# Designing a nanobody against a cyanobacterial TPR repeat-containing protein

The target is a TPR repeat-containing protein from Cyanophyceae.

Target sequence: MKYQTISEMENLIAAFNNCTLPRCKWHHVAHLTVALWYLSQYKEQEAISRLRQGIQQYNAAMGIKTTKDGGYHETMTLFWIQIVHHYLLAAVARNSLLEFANGLIQTYGDKNLPLKYYSRDLLMSWEARSNWIEPDLKPLDI

Starting nanobody, numbered sequentially along the chain: QVQLVESGGGLVQAGGSLRLSCAASGSSYNLFLVGWYRQAPGKQRELVAAIDLDEVTKYADSVKGRFTLSRDNAKNTVYLQMNSLKPEDTAVYYCNVKVADEYWGQGTQVTVSS

The two are predicted to dock like this:
């Protein structure tokens, strides 16, 4: 997937923020796009706070319950925010937010990346879903 | 529209120091990524250092330990402190800022004599 215009990104972000983005469009690429936008606007800790609240509000509006197998996941949320934050400096040669987003999608489009750092059992635990847990397989050296 | 004012270049002897400044105006906020690039005669422009909103920095290997990048968000200004300068650091240094698009300064000459 590739954005053609900054307006496509802005429309998706606005729809997420207003809880009007259809659930079928709230896919991994959309998660990366929203995270990138917030990290371009706020320092990491404020971006985390806003995203945590925004995802929970979006999930409530869409009837998405947090369960052992789905819904809001704190460790996964913070994992991807750290990846995107690191990506911004790594991709500093790109010249626009649109190009940052498309490069991010090309590089990190595989939603299974966390499984290189976490065992499945740990990620599926209530502890990881409720709190940030450090990786058990490989340190996140970024 | 964003405007950049670069300063601090000049001629310095090897081993000396210079401090470059890049001040942005016309933007109320959101310089989410600021970088210094350099281009020596006959060479491609290369990244020297970059800094984000959280003040996390990245440096080219050739300048690590000698150059320090910092920012003052209240003034929308970024500083490149260049110590232990070598003749191979001779180049035009350009400030680049990212807001939603990118903007370049006009460049400032740094010349390091032996």
């Amino acid at each position: 997937m590739k954005y053609q215009t900054i307006s496509e990104m802005e429309n998706l972000i606005a729809a997420f923020n207003n809880c009007t983005l259809p659930r079928c469009k709230w896919h991994h690429v959309a998660h990366l796009t929203v995270a990138l936008w917030y990290l371009s606007q706020y320092k990491e800790q404020e971006a985390i706070s806003r995203l945590r609240q925004g995802i929970q509000q979006y999930n409530a509006a869409m009837g998405i319950k947090t369960t052992k197998d789905g819904g809001y996941h704190e460790t996964m949320t913070l994992f991807w925010i750290q990846i995107v934050h690191h990506y911004l400096l790594a991709a500093v040669a790109r010249n626009s937010l649109l190009e940052f987003a498309n490069g991010l999608i090309q590089t990190y489009g595989d939603k299974n990346l966390p499984l290189k750092y976490y065992s499945r059992d740990l990620l599926m635990s209530w502890e990881a879903r409720s709190n940030w847990i450090e990786p058990d397989l490989k340190p996140l050296d970024i | 529209q964003v405007q950049l004012v670069e300063s601090g270049g000049g001629l310095v002897q090897a081993g000396g120091s210079l401090r470059l400044s890049c001040a942005a105006s016309g933007s109320s906020y959101n310089l989410f990524l600021v970088g210094w690039y350099r281009q020596a005669p006959g060479k491609q422009r290369e990244l020297v250092a970059a800094i984000d909103l959280d003040e996390v920095t990245k440096y080219a290997d050739s300048v690590k330990g000698r150059f320090t990048l910092s920012r003052d968000n209240a003034k929308n200004t970024v500083y490149l402190q260049m110590n232990s300068l070598k003749p191979e650091d001779t180049a035009v240094y350009y400030c680049n800022v990212k807001v939603a698009d990118e903007y370049w300064g006009q460049g400032t000459q740094v010349t390091v004599s032996s």

All structures and binding outcomes here are computed, not measured.

## Round 1: E102Y

Problem: The binder's E102, in CDR3, lies against target N95, and their backbones share a hydrogen bond. What does tyrosine do here?

Solution: Predicted affinity falls steeply, and the starting design remains the reference, the best so far. The variant has no reliable pose. A backbone bond does not itself require glutamate, so the cause may be the ring's bulk or the lost charge.

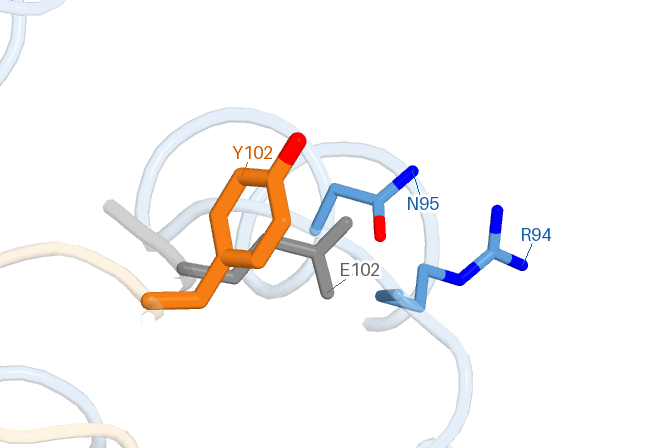
E102Y beside target R94 and N95, with the old side chain gray, the new one orange and target residues blue. Throughout, dashed lines are the polar contacts of just the one model drawn; the discussion ignores those that don't recur across predictions.

## Round 2: F32L

Problem: In CDR1, the binder's F32 rests against target S40 and F100. How does leucine compare?

Solution: F32L is predicted to weaken binding greatly, so phenylalanine stays. No dependable complex emerges. Leucine is also hydrophobic, which suggests that the site needs the size or flat shape of the ring.

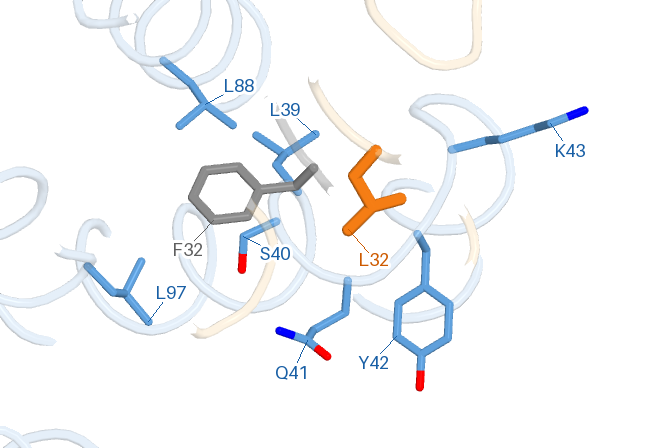
F32L with target residues including S40, L88 and L97.

## Round 3: D101E

Problem: The binder's D101, in CDR3, only grazes target N95 and S96. What follows from lengthening this acid by one carbon?

Solution: Predicted affinity rises, and D101E joins the reference. E101 touches the same residues just as lightly, so the contacts do not explain the gain.

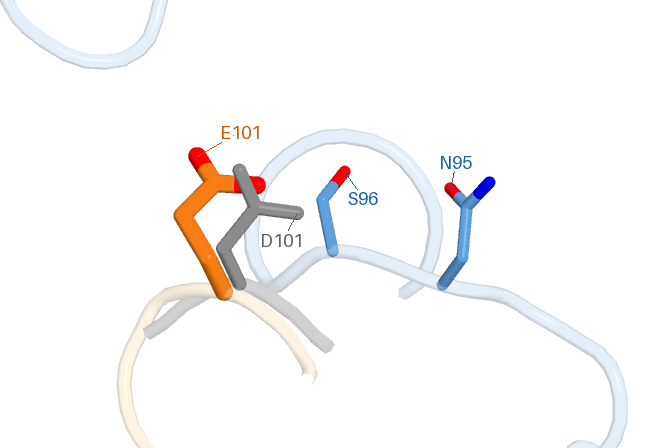
D101E next to target N95 and S96.

## Round 4: N30P, D52L and V56T

Problem: The binder's N30, in CDR1, hydrogen-bonds to the backbone of target Q41. In CDR2, D52 hydrogen-bonds to target H85, and V56 touches target L89. What happens when they become proline, leucine and threonine, respectively?

Solution: Together the mutations are predicted to strengthen binding greatly, and all three are carried forward. P30 now rests on target Q41, L52 lies against target H85, L88 and L89, and T56 meets target H85 and L89. Nearby, binder K58 gains a hydrogen bond to the backbone of target L89. Binder D54 loses its bond to the backbone of target E44 and sits close to that residue's negative charge.

Covering the target's helical leucines with a nonpolar side chain may be worth more than the lost hydrogen bonds, and proline may stiffen CDR1. Because the mutations arrive together, none can take the credit alone.

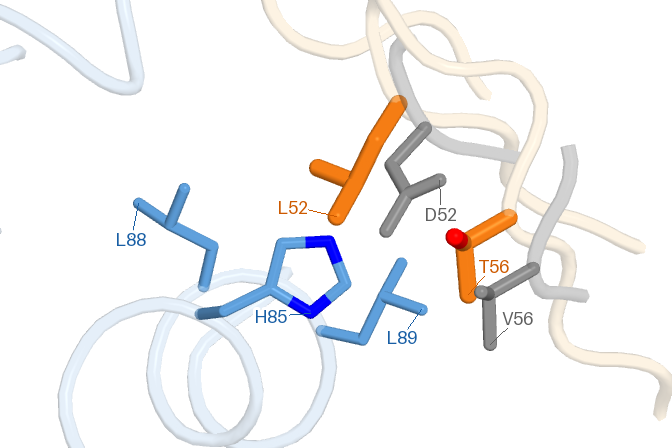
D52L and V56T with target H85, L88 and L89.

## Round 5: D54N

Problem: The binder's D54, in CDR2, contacts target K43, E44 and H85, hydrogen-bonding to H85 while lying near the like charge of E44. How does neutral asparagine fare?

Solution: Predicted affinity drops sharply, and the reference keeps D54. The variant cannot be placed with confidence. The acid's interaction with target H85, perhaps helped by the positive K43, may outweigh any repulsion from E44.

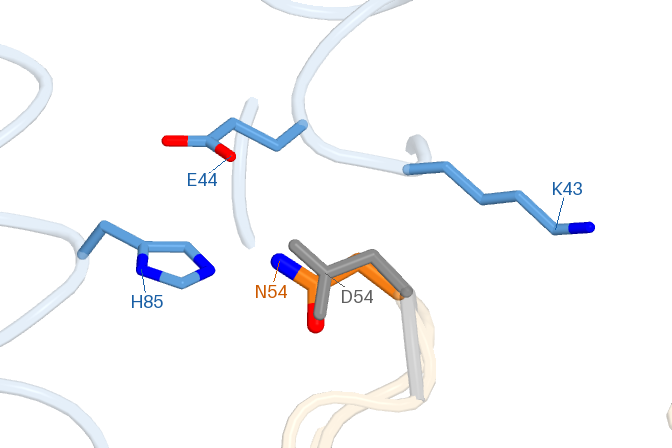
D54N laid onto the reference pose, with target K43, E44 and H85.

## Round 6: P30S

Problem: The binder's P30 leans on target Q41. What is the effect of a small, polar serine at this CDR1 position?

Solution: The mutation is predicted to weaken binding severely and is set aside. Its pose is uncertain. Proline restricts the backbone, so serine may loosen the loop as well as give up the ring's contact.

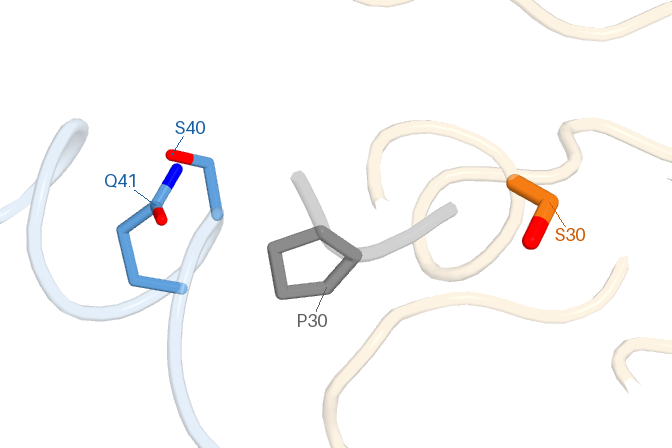
P30S overlaid on the reference pose near target S40 and Q41.

## Round 7: E101L

Problem: In CDR3, the binder's E101 makes only glancing contact with target N95 and S96. What does hydrophobic leucine change?

Solution: Predicted affinity falls a long way, so E101 stays. L101 still just brushes the same residues, and the contacts again offer no explanation. With glutamate ahead of both aspartate and leucine, charge and reach may both matter.

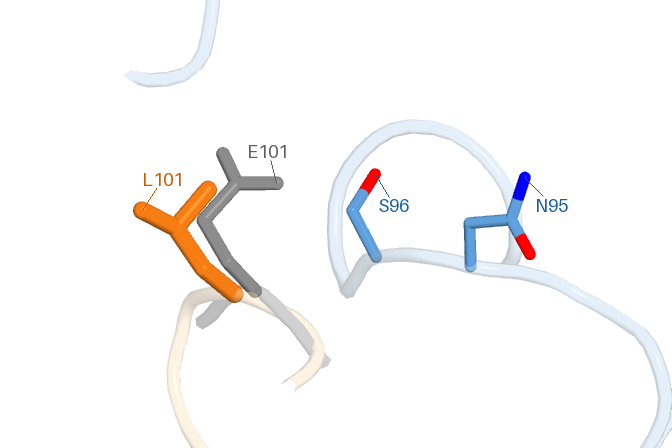
E101L alongside target N95 and S96.

## Round 8: K58W, K98W and E101L

Problem: The binder's K58, in CDR2, touches target L89 and hydrogen-bonds to its backbone. In CDR3, K98 bonds to the backbones of target V92 and R94 and lies against target F100, while E101 skims target N95 and S96. What if both lysines become tryptophan and E101 becomes leucine?

Solution: The combination is predicted to weaken binding greatly, and the reference stands. No trustworthy pose results. Tryptophan probably cannot reproduce the lysines' bonds, but E101L causes a large loss by itself, so the tryptophans' share is unknown.

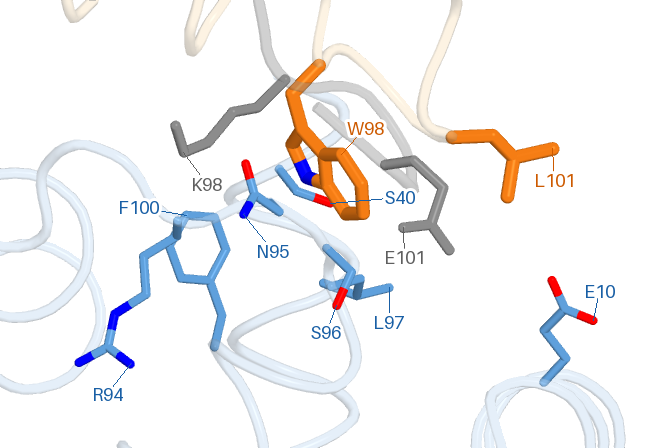
K98W and E101L with target residues including R94, N95, S96 and F100.

## Round 9: K98V

Problem: The binder's K98 reaches the backbone of target V92 and R94 and contacts target F100. How does a short, branched valine perform?

Solution: A large fall in predicted affinity leaves K98 in place. The new contacts cannot be read reliably. Valine has neither lysine's length nor its amino group, so it likely forfeits the hydrogen bonds to the target loop's carbonyls.

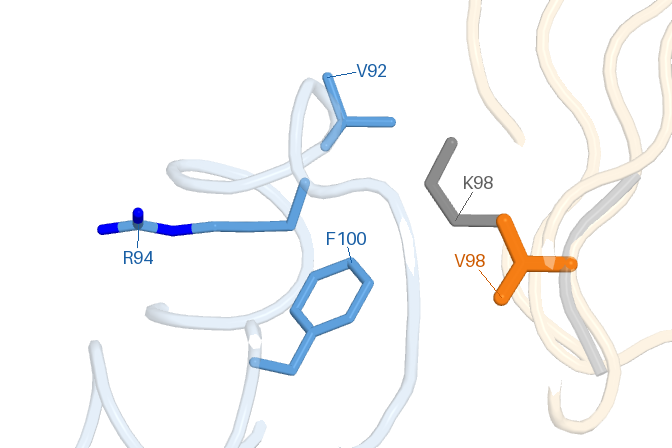
K98V with target V92, R94 and F100.

## Round 10: A100I

Problem: The binder's A100, in CDR3, forms a backbone-to-backbone hydrogen bond with target L97. What comes of the larger isoleucine?

Solution: A100I is predicted to strengthen binding and enters the reference. I100 keeps the backbone bond and reaches target I6 and W37, and binder Y29 now touches W37 too. The gain probably comes from covering hydrophobic surface that alanine is too short to reach.

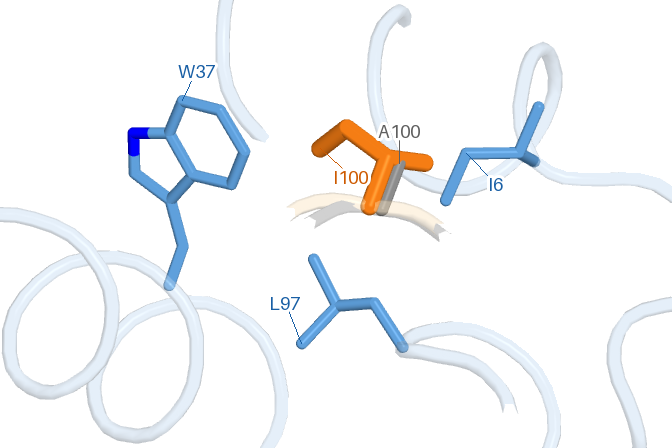
A100I with target I6, W37 and L97.

## Round 11: F32G

Problem: In the current reference, the binder's F32 sits among target S40, L88, L97 and F100. What happens with glycine?

Solution: Predicted affinity falls heavily, and F32 is retained. The variant has no well-defined placement. Removing the ring presumably empties a largely hydrophobic pocket, in line with the loss for the smaller leucine in round 2.

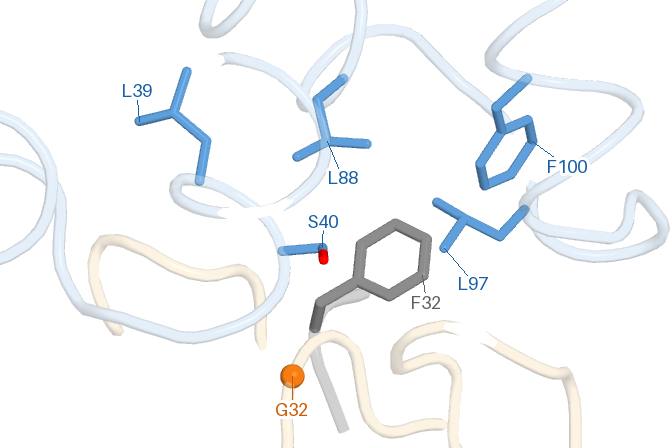
F32G amid target L39, S40, L88, L97 and F100.

## Round 12: A50Q, I100E and E102R

Problem: The binder's A50, in CDR2, scarcely meets target V92 and L89. In CDR3, I100 contacts target I6 and W37 and bonds to the backbone of L97, while E102 pairs with target N95. How do glutamine, glutamate and arginine, respectively, fare?

Solution: This set is predicted to weaken binding substantially, and none of it is kept. The bound arrangement is unclear. Placing an acid against target I6 and W37 is a plausible cost, but crowding at binder position 50 or charge reversal at 102 could also contribute.

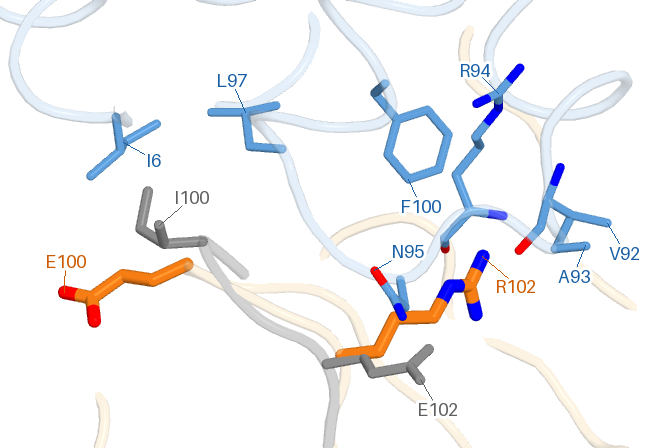
I100E and E102R laid onto the reference pose, with target residues including I6, R94, N95 and L97.

## Round 13: Y29R

Problem: In CDR1, the binder's Y29 lies against target W37. What does a positively charged arginine do?

Solution: Predicted affinity is essentially unchanged, and the reference keeps Y29. R29 forms a salt bridge with target E10 in place of the aromatic contact. The two interactions may be of similar value, since pairing charges also costs them favorable contact with water.

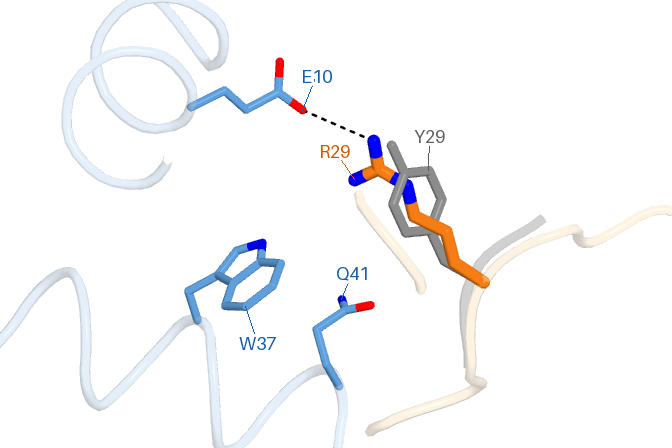
Y29R near target E10, W37 and Q41.

## Round 14: P30F, F32I and L53Y

Problem: The binder's P30 touches target Q41, and its F32 contacts target S40, L88, L97 and F100. In CDR2, L53 runs along target Q41, Y42 and K43. What results from phenylalanine, isoleucine and tyrosine, in that order?

Solution: Predicted affinity falls far below that of the reference, which stays as it is. There is no credible pose to inspect. Earlier single mutations suggest that losing either P30 or F32 could account for this, so L53Y cannot be judged separately.

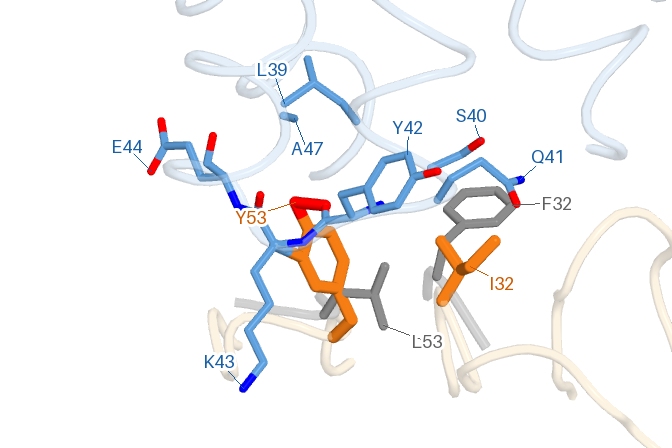
L53Y and F32I with target residues including S40, Q41, Y42 and K43.

## Round 15: D54F, T56N and K98R

Problem: The binder's D54 bonds to target H85 beside K43 and E44, and its T56 touches target H85 and L89. Its K98 bonds to the backbone of target V92 and R94 and rests on F100. What do phenylalanine, asparagine and arginine do in their respective places?

Solution: The trio is predicted to weaken binding greatly and is not adopted. The model cannot settle on a pose. Losing the acid at binder position 54 may be enough, as with D54N. Arginine keeps lysine's charge with a different shape, but neither its effect nor that of T56N is isolated.

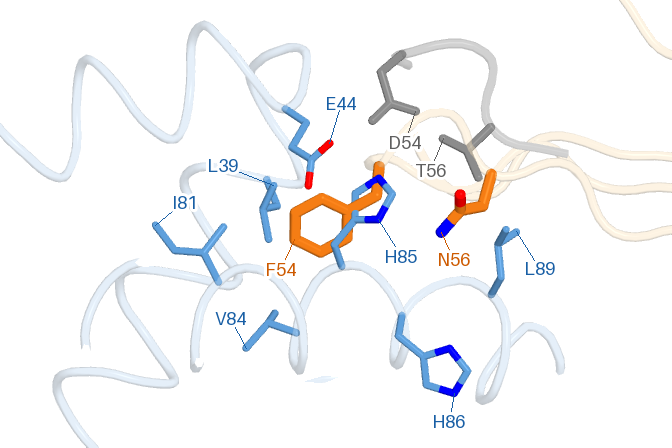
D54F and T56N overlaid on the reference pose, with target residues including E44, H85 and L89.

## Round 16: P30R

Problem: The binder's P30 sets its compact ring against target Q41. How does a long, flexible arginine compare?

Solution: Predicted affinity falls sharply, so proline remains. The variant's contacts are uncertain. Small serine and large arginine both lose here, which suggests that proline's backbone constraint matters more than side-chain size.

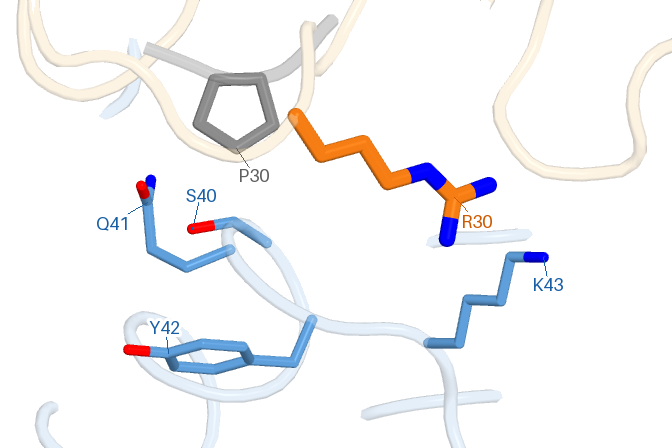
P30R beside target S40, Q41, Y42 and K43.

## The resulting design

The best design overall carries N30P, D52L, V56T, A100I and D101E. Its predicted affinity is far above that of the starting nanobody, and its interface is modelled with confidence.

Final sequence: QVQLVESGGGLVQAGGSLRLSCAASGSSYPLFLVGWYRQAPGKQRELVAAILLDETTKYADSVKGRFTLSRDNAKNTVYLQMNSLKPEDTAVYYCNVKVIEEYWGQGTQVTVSS

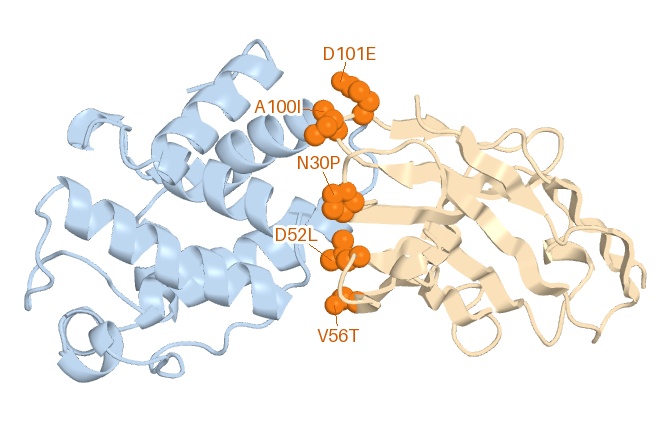
The whole final complex, with the target pale blue, the binder pale orange and side chains that differ from the start as orange spheres.

## What this target wants from a binder

The predictions favor hydrophobic side chains that fit the target's helices. Binder position 32 prefers phenylalanine against target L88, L97 and F100, and position 100 prefers isoleucine to alanine against target I6 and W37. Binder L52 and T56 cover the helix around target H85 and L89, though they are supported only as a group with P30. Binder L33 and framework L47 also contact target V92, but neither is tested.

Around this core, the predictions favor proline at binder position 30, aspartate at 54 beside target H85, and lysine at 98 to bond with the backbone of target V92 and R94. CDR3 also pairs its backbone with target N95 and L97. Glutamate is preferred at binder positions 101 and 102, even though 101 hardly meets the target. Binder position 29 accepts either tyrosine or arginine.

The predictions argue against shrinking the binder's F32, replacing P30, neutralizing D54, shortening K98, or exchanging E101 or E102 for a hydrophobic or aromatic residue.